User: The target is a DUF3224 domain-containing protein from Saccharophagus degradans: MQIKGTFNVSQWQETTHVEAPRKMSSAKVQYQLAGDIEGVTDIVYAMCYLSESQAVFQGVHQVSAIINGKKGTFAMLENGEFIAPATSGTWQIVKGSGTEELTNIAGEGTFKAEHGGEMKYELNIRV

The starting minibinder is: MSKVVERMFEVAENDPDKFLELYDDPDAVAEYFGVDNPEESIGSIQFQYVMFENQLKKLAEERQ

The two are predicted to dock like this:
């Protein structure tokens, strides 16, 4: 089943670990999720800045949400890139990570955020 | 929140007309906020800006 919506950043704390020759950092981030997912995701990212205009990152999400009236938590793996002025990537639900009414949740999808646009996600899930 | 994003919110709140001059040009945003944040690369500033720009624009429009 396809689910979609928007998200907004509510926290971003970045820490530099390697300054040169390419900046590597981690970030503790939180998004508020709206639309078909109603909830919050807490994320730890690892990021590498490849140039003045490009970065790559990976993250692990802990999502706490309601989806179609079903409440629970699950983890996601994220692979993403920033190519100025946009960021995009993939979200993959970790099999076996679901709790409560979302115990059997599985699926994958994409997200994007670009200058002048909304920050959007779209997932194909199985419950 | 990062120091550069805190500065973006300060300008959007306290000088909204200045922020609104910049907001539609991520390169101009990165240049402006990079002056006081020399440890941040242009790419880092733009990435953080893209992630916060809708909240920043909303704040600046409310304070204008």

Model: Every structure and effect discussed here is a computational prediction, with no laboratory measurement behind it.

User: What does aspartate in place of the binder's Glu53 do? In the fourth helix, this glutamate lies against target His115 and hydrogen-bonds to it and to the Gly116 backbone.

Model: The modelled interaction gets much stronger, and this mutant becomes the reference. Aspartate keeps those contacts, while binder Tyr23 and Tyr49 now meet His115, and binder Asp24 loses its bonds there. The shorter acid probably lets this target loop nestle closer.

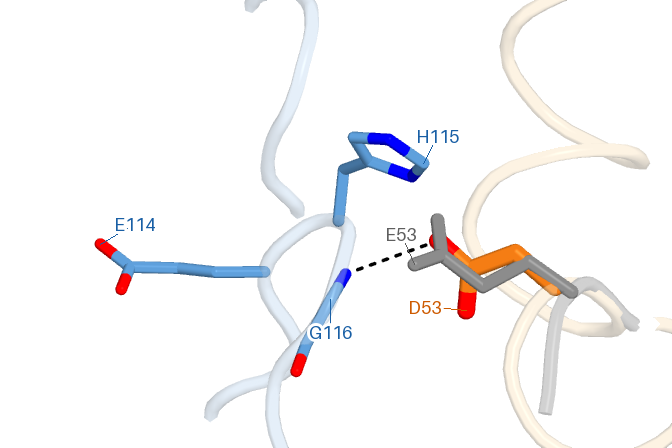
Aspartate in place of Glu53, near target His115 and Gly116, with the old side chain gray, the new one orange and the target blue. The close-ups each come from a single predicted structure, whose polar contacts are dashed; the text goes by what most predictions agree on, which may be fewer bonds.

User: What about tyrosine in place of Gln48, which rests on target Trp12 from the same helix?

Model: It is strongly disfavored by the calculation. Tyrosine hydrogen-bonds to target Glu14 and Lys23 but leaves Trp12, and binder Ser2 loses its backbone bond to that tryptophan. The ring may be too bulky for this strand edge.

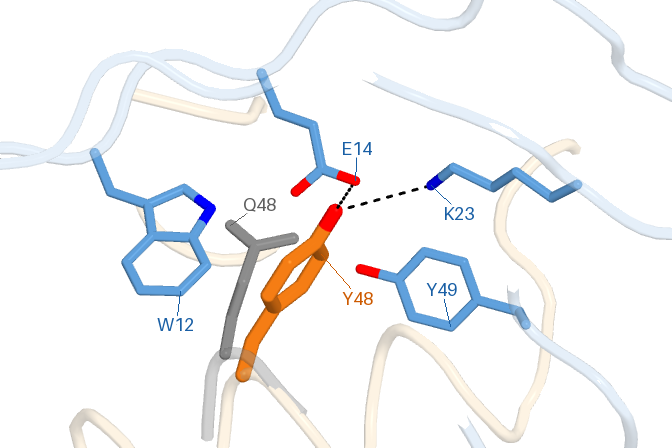
Tyrosine in place of Gln48, with target Trp12, Glu14 and Lys23.

User: And alanine in place of Gln46, which leans on target Phe82?

Model: That is expected to reduce affinity sharply. Alanine still touches Phe82, so the contacts offer little explanation, though a methyl group presumably covers less of the ring.

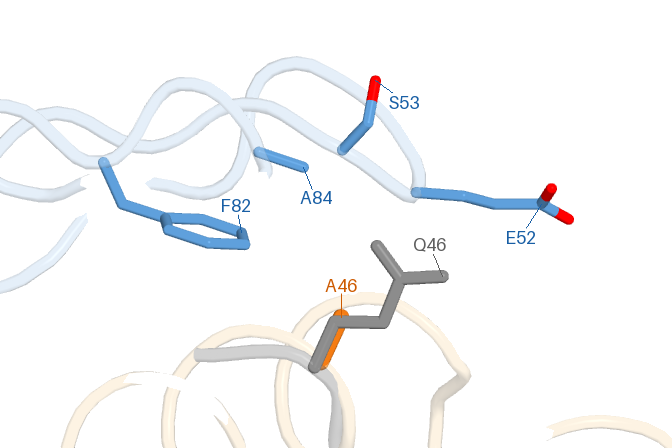
Alanine in place of Gln46, with target Glu52, Ser53 and Phe82.

User: Suppose we put methionine in place of Tyr23, glycine in place of Ser41 and glutamine in place of Asn54. Tyr23, in the second helix, contacts target His115, loop residue Ser41 grazes target Lys23, and Asn54 hydrogen-bonds to the target's Gly117 backbone.

Model: The modelled interaction gets far weaker. No reliable binding arrangement emerges, and the three substitutions cannot be judged separately.

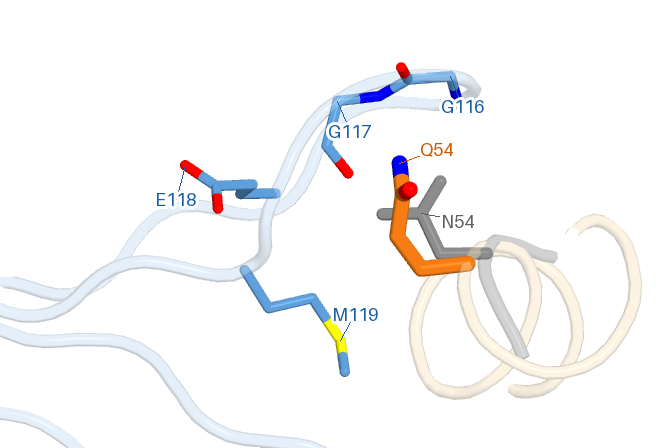
Glutamine in place of Asn54, overlaid on the earlier design's pose near target Gly116 and Gly117.

User: How does threonine in place of Gln55 fare? This helix residue touches target Asn8 and hydrogen-bonds to the backbone of target Val9.

Model: The calculation strongly disfavors it and cannot place the binder with confidence. Threonine is polar, but probably too short to reach that backbone.

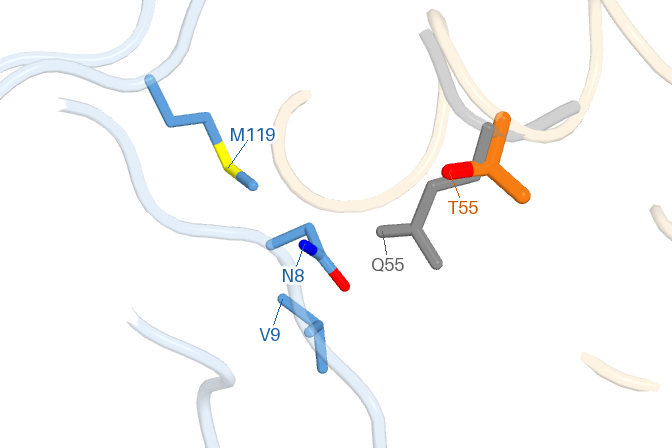
Threonine in place of Gln55, with target Asn8 and Val9.

User: What about lysine in place of Phe47, which sits among the target's Trp12, Met47, Tyr49, Phe57 and Phe82?

Model: A large loss of affinity is expected, and the docking becomes uncertain. Burying a charge in this largely aromatic pocket is likely costly, as is giving up the ring that fills it.

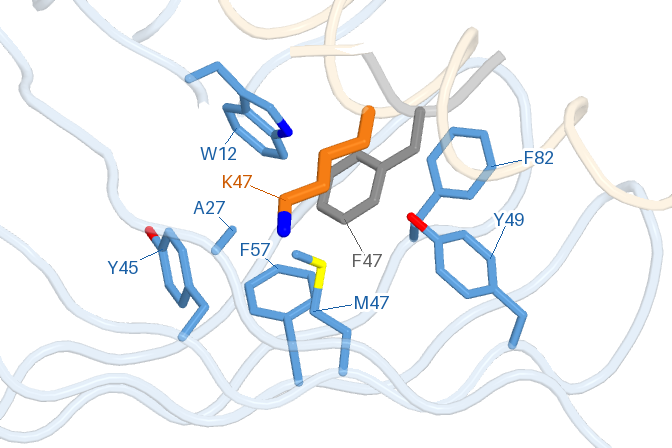
Lysine in place of Phe47, overlaid on the earlier design's pose among target Trp12, Met47, Tyr49, Phe57 and Phe82.

User: And leucine in place of Gln55, the residue contacting target Asn8 and Val9?

Model: The modelled interaction weakens greatly, again without a dependable pose. Leucine's side chain cannot hydrogen-bond, so together with threonine it suggests this site needs both reach and a polar tip.

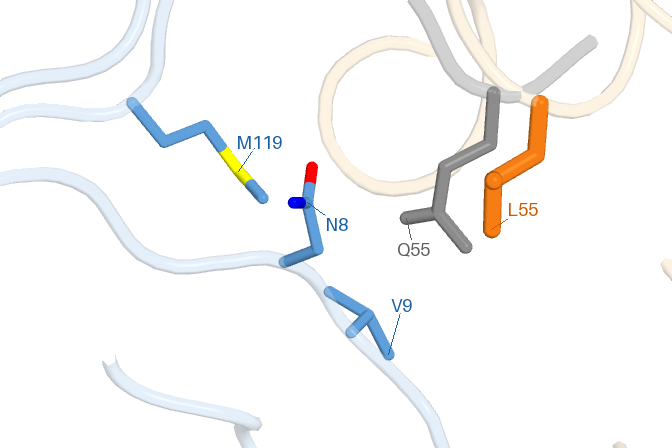
Leucine in place of Gln55, with target Asn8 and Val9.

User: Consider asparagine in place of Tyr23, isoleucine in place of Glu39 and tyrosine in place of Ile42. Tyr23 lies against target His115, loop residue Glu39 brushes target Lys23, and Ile42, early in the fourth helix, touches target Glu52.

Model: This mutant is heavily disfavored by the calculation. Asn23 keeps a backbone bond to His115 but no longer covers it, Ile39 makes no lasting contact, and Tyr42 still meets Glu52. Losing the ring beside His115 may matter, but that substitution is not isolated.

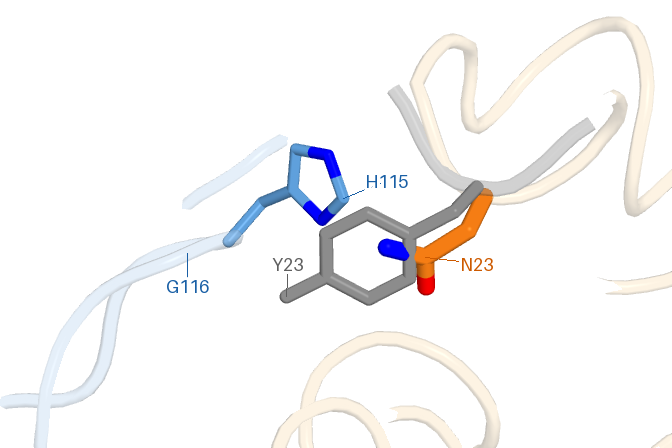
Asparagine in place of Tyr23, with target His115 and Gly116.

User: What happens with alanine in place of Met51, which reaches from the helix to target Val9, Trp12, Tyr31 and Met119?

Model: Predicted affinity falls steeply. Alanine only skims Val9, Trp12 and Met119 and misses Tyr31, probably leaving a hydrophobic hollow unfilled.

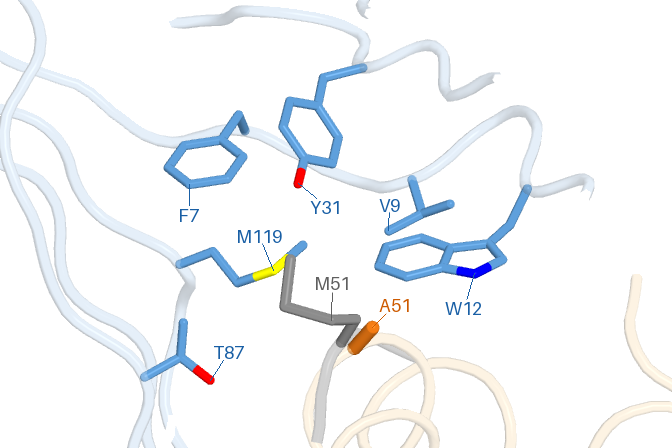
Alanine in place of Met51, with target Val9, Trp12, Tyr31 and Met119.

User: Take alanine in place of Gly43, glutamate in place of Asp53 and valine in place of Gln55. These helix residues hydrogen-bond to the target at Glu52, at His115 and Gly116, and at Val9, respectively.

Model: The modelled interaction is much weaker. Ala43 keeps its backbone bond and adds contact with target Glu52 and Ser53, while Val55 loses steady contact. With glutamate restored, binder Tyr23 and Tyr49 leave His115. The changes at 53 and 55 are plausible causes given earlier mutants, and alanine's own effect is unknown.

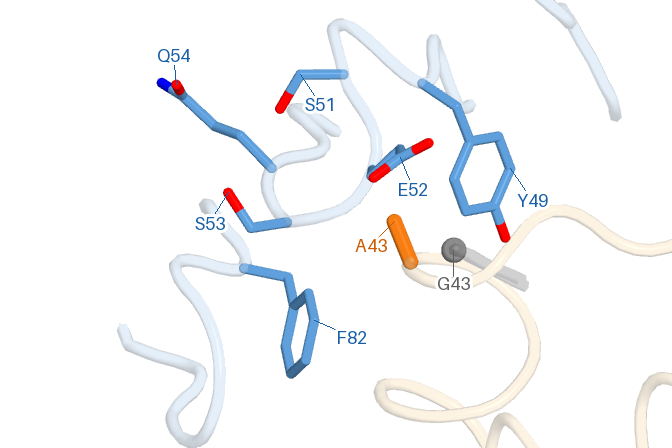
Alanine in place of Gly43, with target Glu52 and Ser53.

User: How about isoleucine in place of both Ser2 and Glu39, plus glutamate in place of Ile42? Ser2, in the N-terminal loop, pairs its backbone with target Trp12, Glu39 grazes target Lys23, and Ile42 touches target Glu52.

Model: The calculation strongly disfavors the combination and finds no trustworthy pose. An acid beside Glu52 could be repelled, but the other substitutions may contribute too.

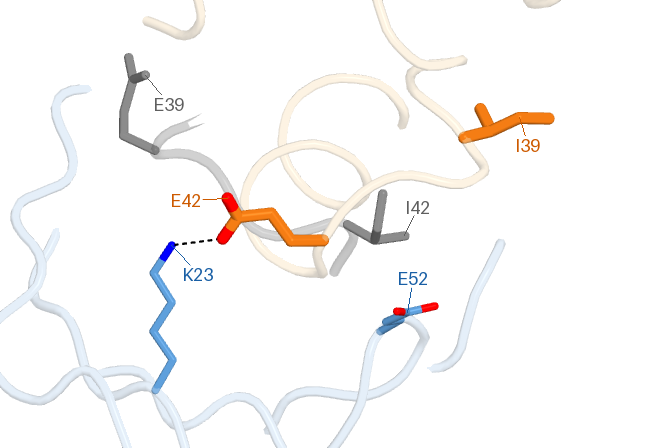
Glutamate in place of Ile42 and isoleucine in place of Glu39, with target Lys23 and Glu52.

User: And threonine in place of Asp24, a loop residue in only glancing contact with target His115?

Model: It is expected to reduce affinity greatly, and the binder's placement becomes unreliable. So faint a contact does not explain this. Aspartate may help shape the binder's own loop.

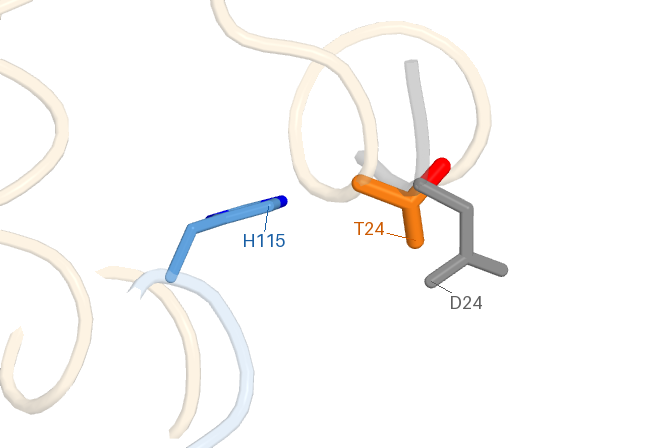
Threonine in place of Asp24, with target His115.

User: What of alanine in place of Pro26, which rests on target His115 from the third helix?

Model: The modelled interaction is essentially unchanged, so the reference keeps proline. Alanine has no steady target contact, while binder Asp24 regains a hydrogen bond to His115 and binder Gly43 and Asn54 lose theirs to the target. Proline's contact seems dispensable.

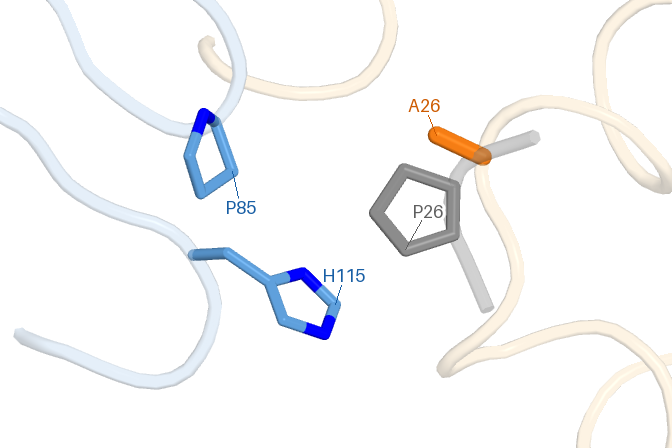
Alanine in place of Pro26, with target Pro85 and His115.

User: Next come lysine in place of Gln46, phenylalanine in place of Tyr49 and leucine in place of Val50, all in the binder's fourth helix. On the target, Gln46 touches Phe82, the tyrosine touches His115, and Val50 touches Phe82, Pro85, Glu114 and His115.

Model: This is expected to enhance affinity greatly, and the mutant becomes the reference. Lys46 stays on Phe82 and adds hydrogen bonds to target Ser53 and the Glu52 backbone, although binder Gly43 loses its bond there. Phe49 still meets His115, and Leu50 extends to target Ala86 and Thr87. Longer reach and fuller packing may both help, but no single substitution can be credited.

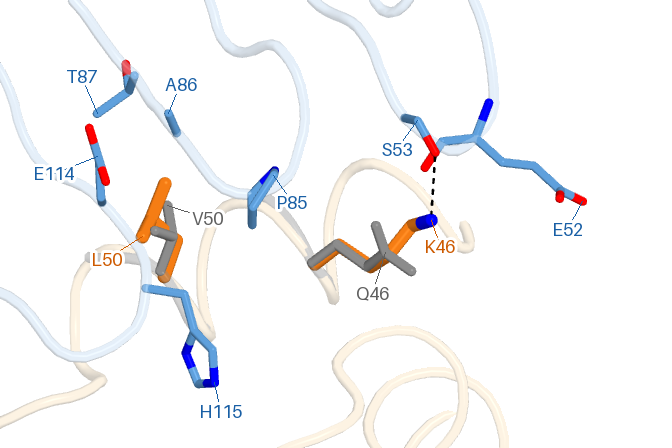
Leucine in place of Val50 and lysine in place of Gln46, with target Glu52, Ser53, Ala86 and Thr87.

User: What about histidine in place of both Leu50 and Phe52, with valine in place of Asn54? Leu50 fills the patch around target Phe82, Phe52 lies on target Val9 and Trp12, and Asn54 bonds to the target's Gly117 backbone.

Model: The modelled interaction gets far weaker. His50 hydrogen-bonds to target Thr87 and the Pro85 backbone, His52 keeps the old partners, and Val54 touches target Gly116 and Gly117 without a hydrogen bond. Polar rings on greasy surfaces could be responsible, as could the lost bond.

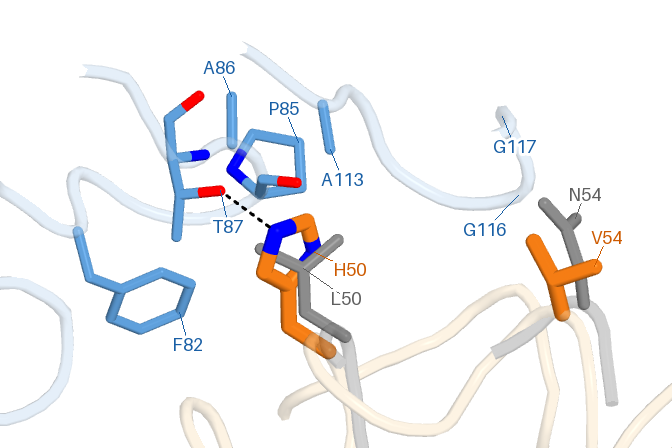
Histidine in place of Leu50 and valine in place of Asn54, with target Phe82, Pro85, Thr87 and Gly117.

User: Suppose we use alanine in place of Glu31, methionine in place of Phe47 and tyrosine in place of Gln48. Glu31, in the third helix, has no regular target contact, Phe47 fills the aromatic pocket, and Gln48 touches target Trp12.

Model: The calculation disfavors this mutant. Ala31 stays clear of the target, and the new methionine misses target Phe57 and Thr87. Tyr48 touches Trp12 and bonds to target Glu14, while binder Lys46 loses its bond to the target's Glu52 backbone. A less filled pocket and bulk at 48 are both possible causes.

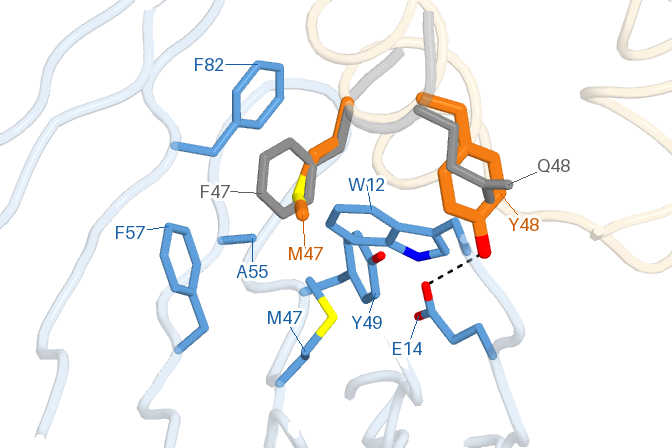
Methionine in place of Phe47 and tyrosine in place of Gln48, with target Trp12, Glu14, Phe57 and Phe82.

User: And phenylalanine in place of Gln48, the neighbor of target Trp12?

Model: A large drop in affinity is expected. The ring touches target Trp12 and Glu14, but binder Ser2 and Lys46 lose their bonds to the target backbone. As with tyrosine, a bulky ring here seems to disturb contacts elsewhere.

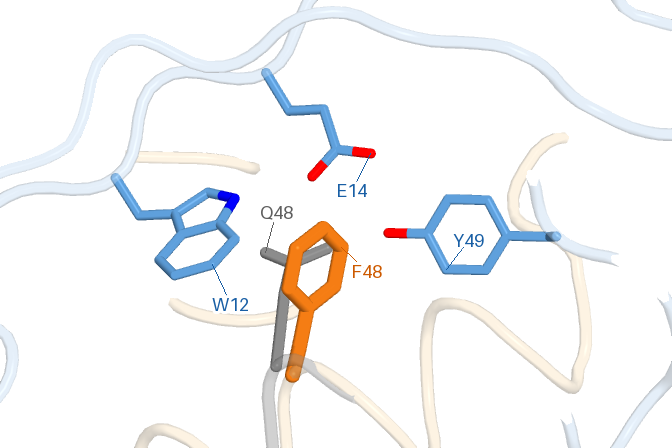
Phenylalanine in place of Gln48, with target Trp12, Glu14 and Tyr49.

User: Which design comes out best, and what does this target want?

Model: The best carries Lys46, Phe49, Leu50 and Asp53, with a confidently modelled interface and much stronger predicted binding than the start: MSKVVERMFEVAENDPDKFLELYDDPDAVAEYFGVDNPEESIGSIKFQFLMFDNQLKKLAEERQ

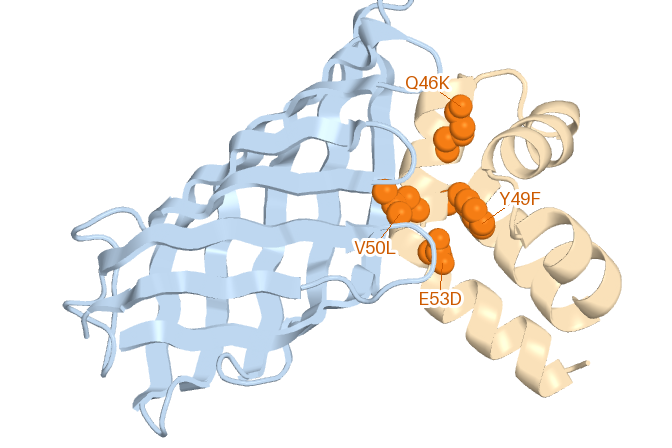
The final complex, with the target pale blue, the binder pale orange and side chains that differ from the start as orange spheres.

The predictions favor a helix with large hydrophobic side chains at its center: binder Phe47 in the aromatic pocket and Met51 against target Val9, Trp12, Tyr31 and Met119. Binder Leu50 and Phe52 flank them, though neither is tested alone.

Around that core, the predictions favor polar groups of suitable length: aspartate at 53 for target His115 and Gly116, and glutamine at 55 for the target's Val9 backbone. Binder Asn54 and the long Lys46 also bond to the target backbone, and Tyr23 and Phe49 lie against His115, but their support comes from combined substitutions.

The calculations argue against lysine at binder position 47, alanine at 46 or 51, aromatic rings at 48, short or nonpolar side chains at 55, and threonine at 24. New hydrogen bonds alone do not ensure better predicted binding, especially when existing packing or backbone bonds are lost.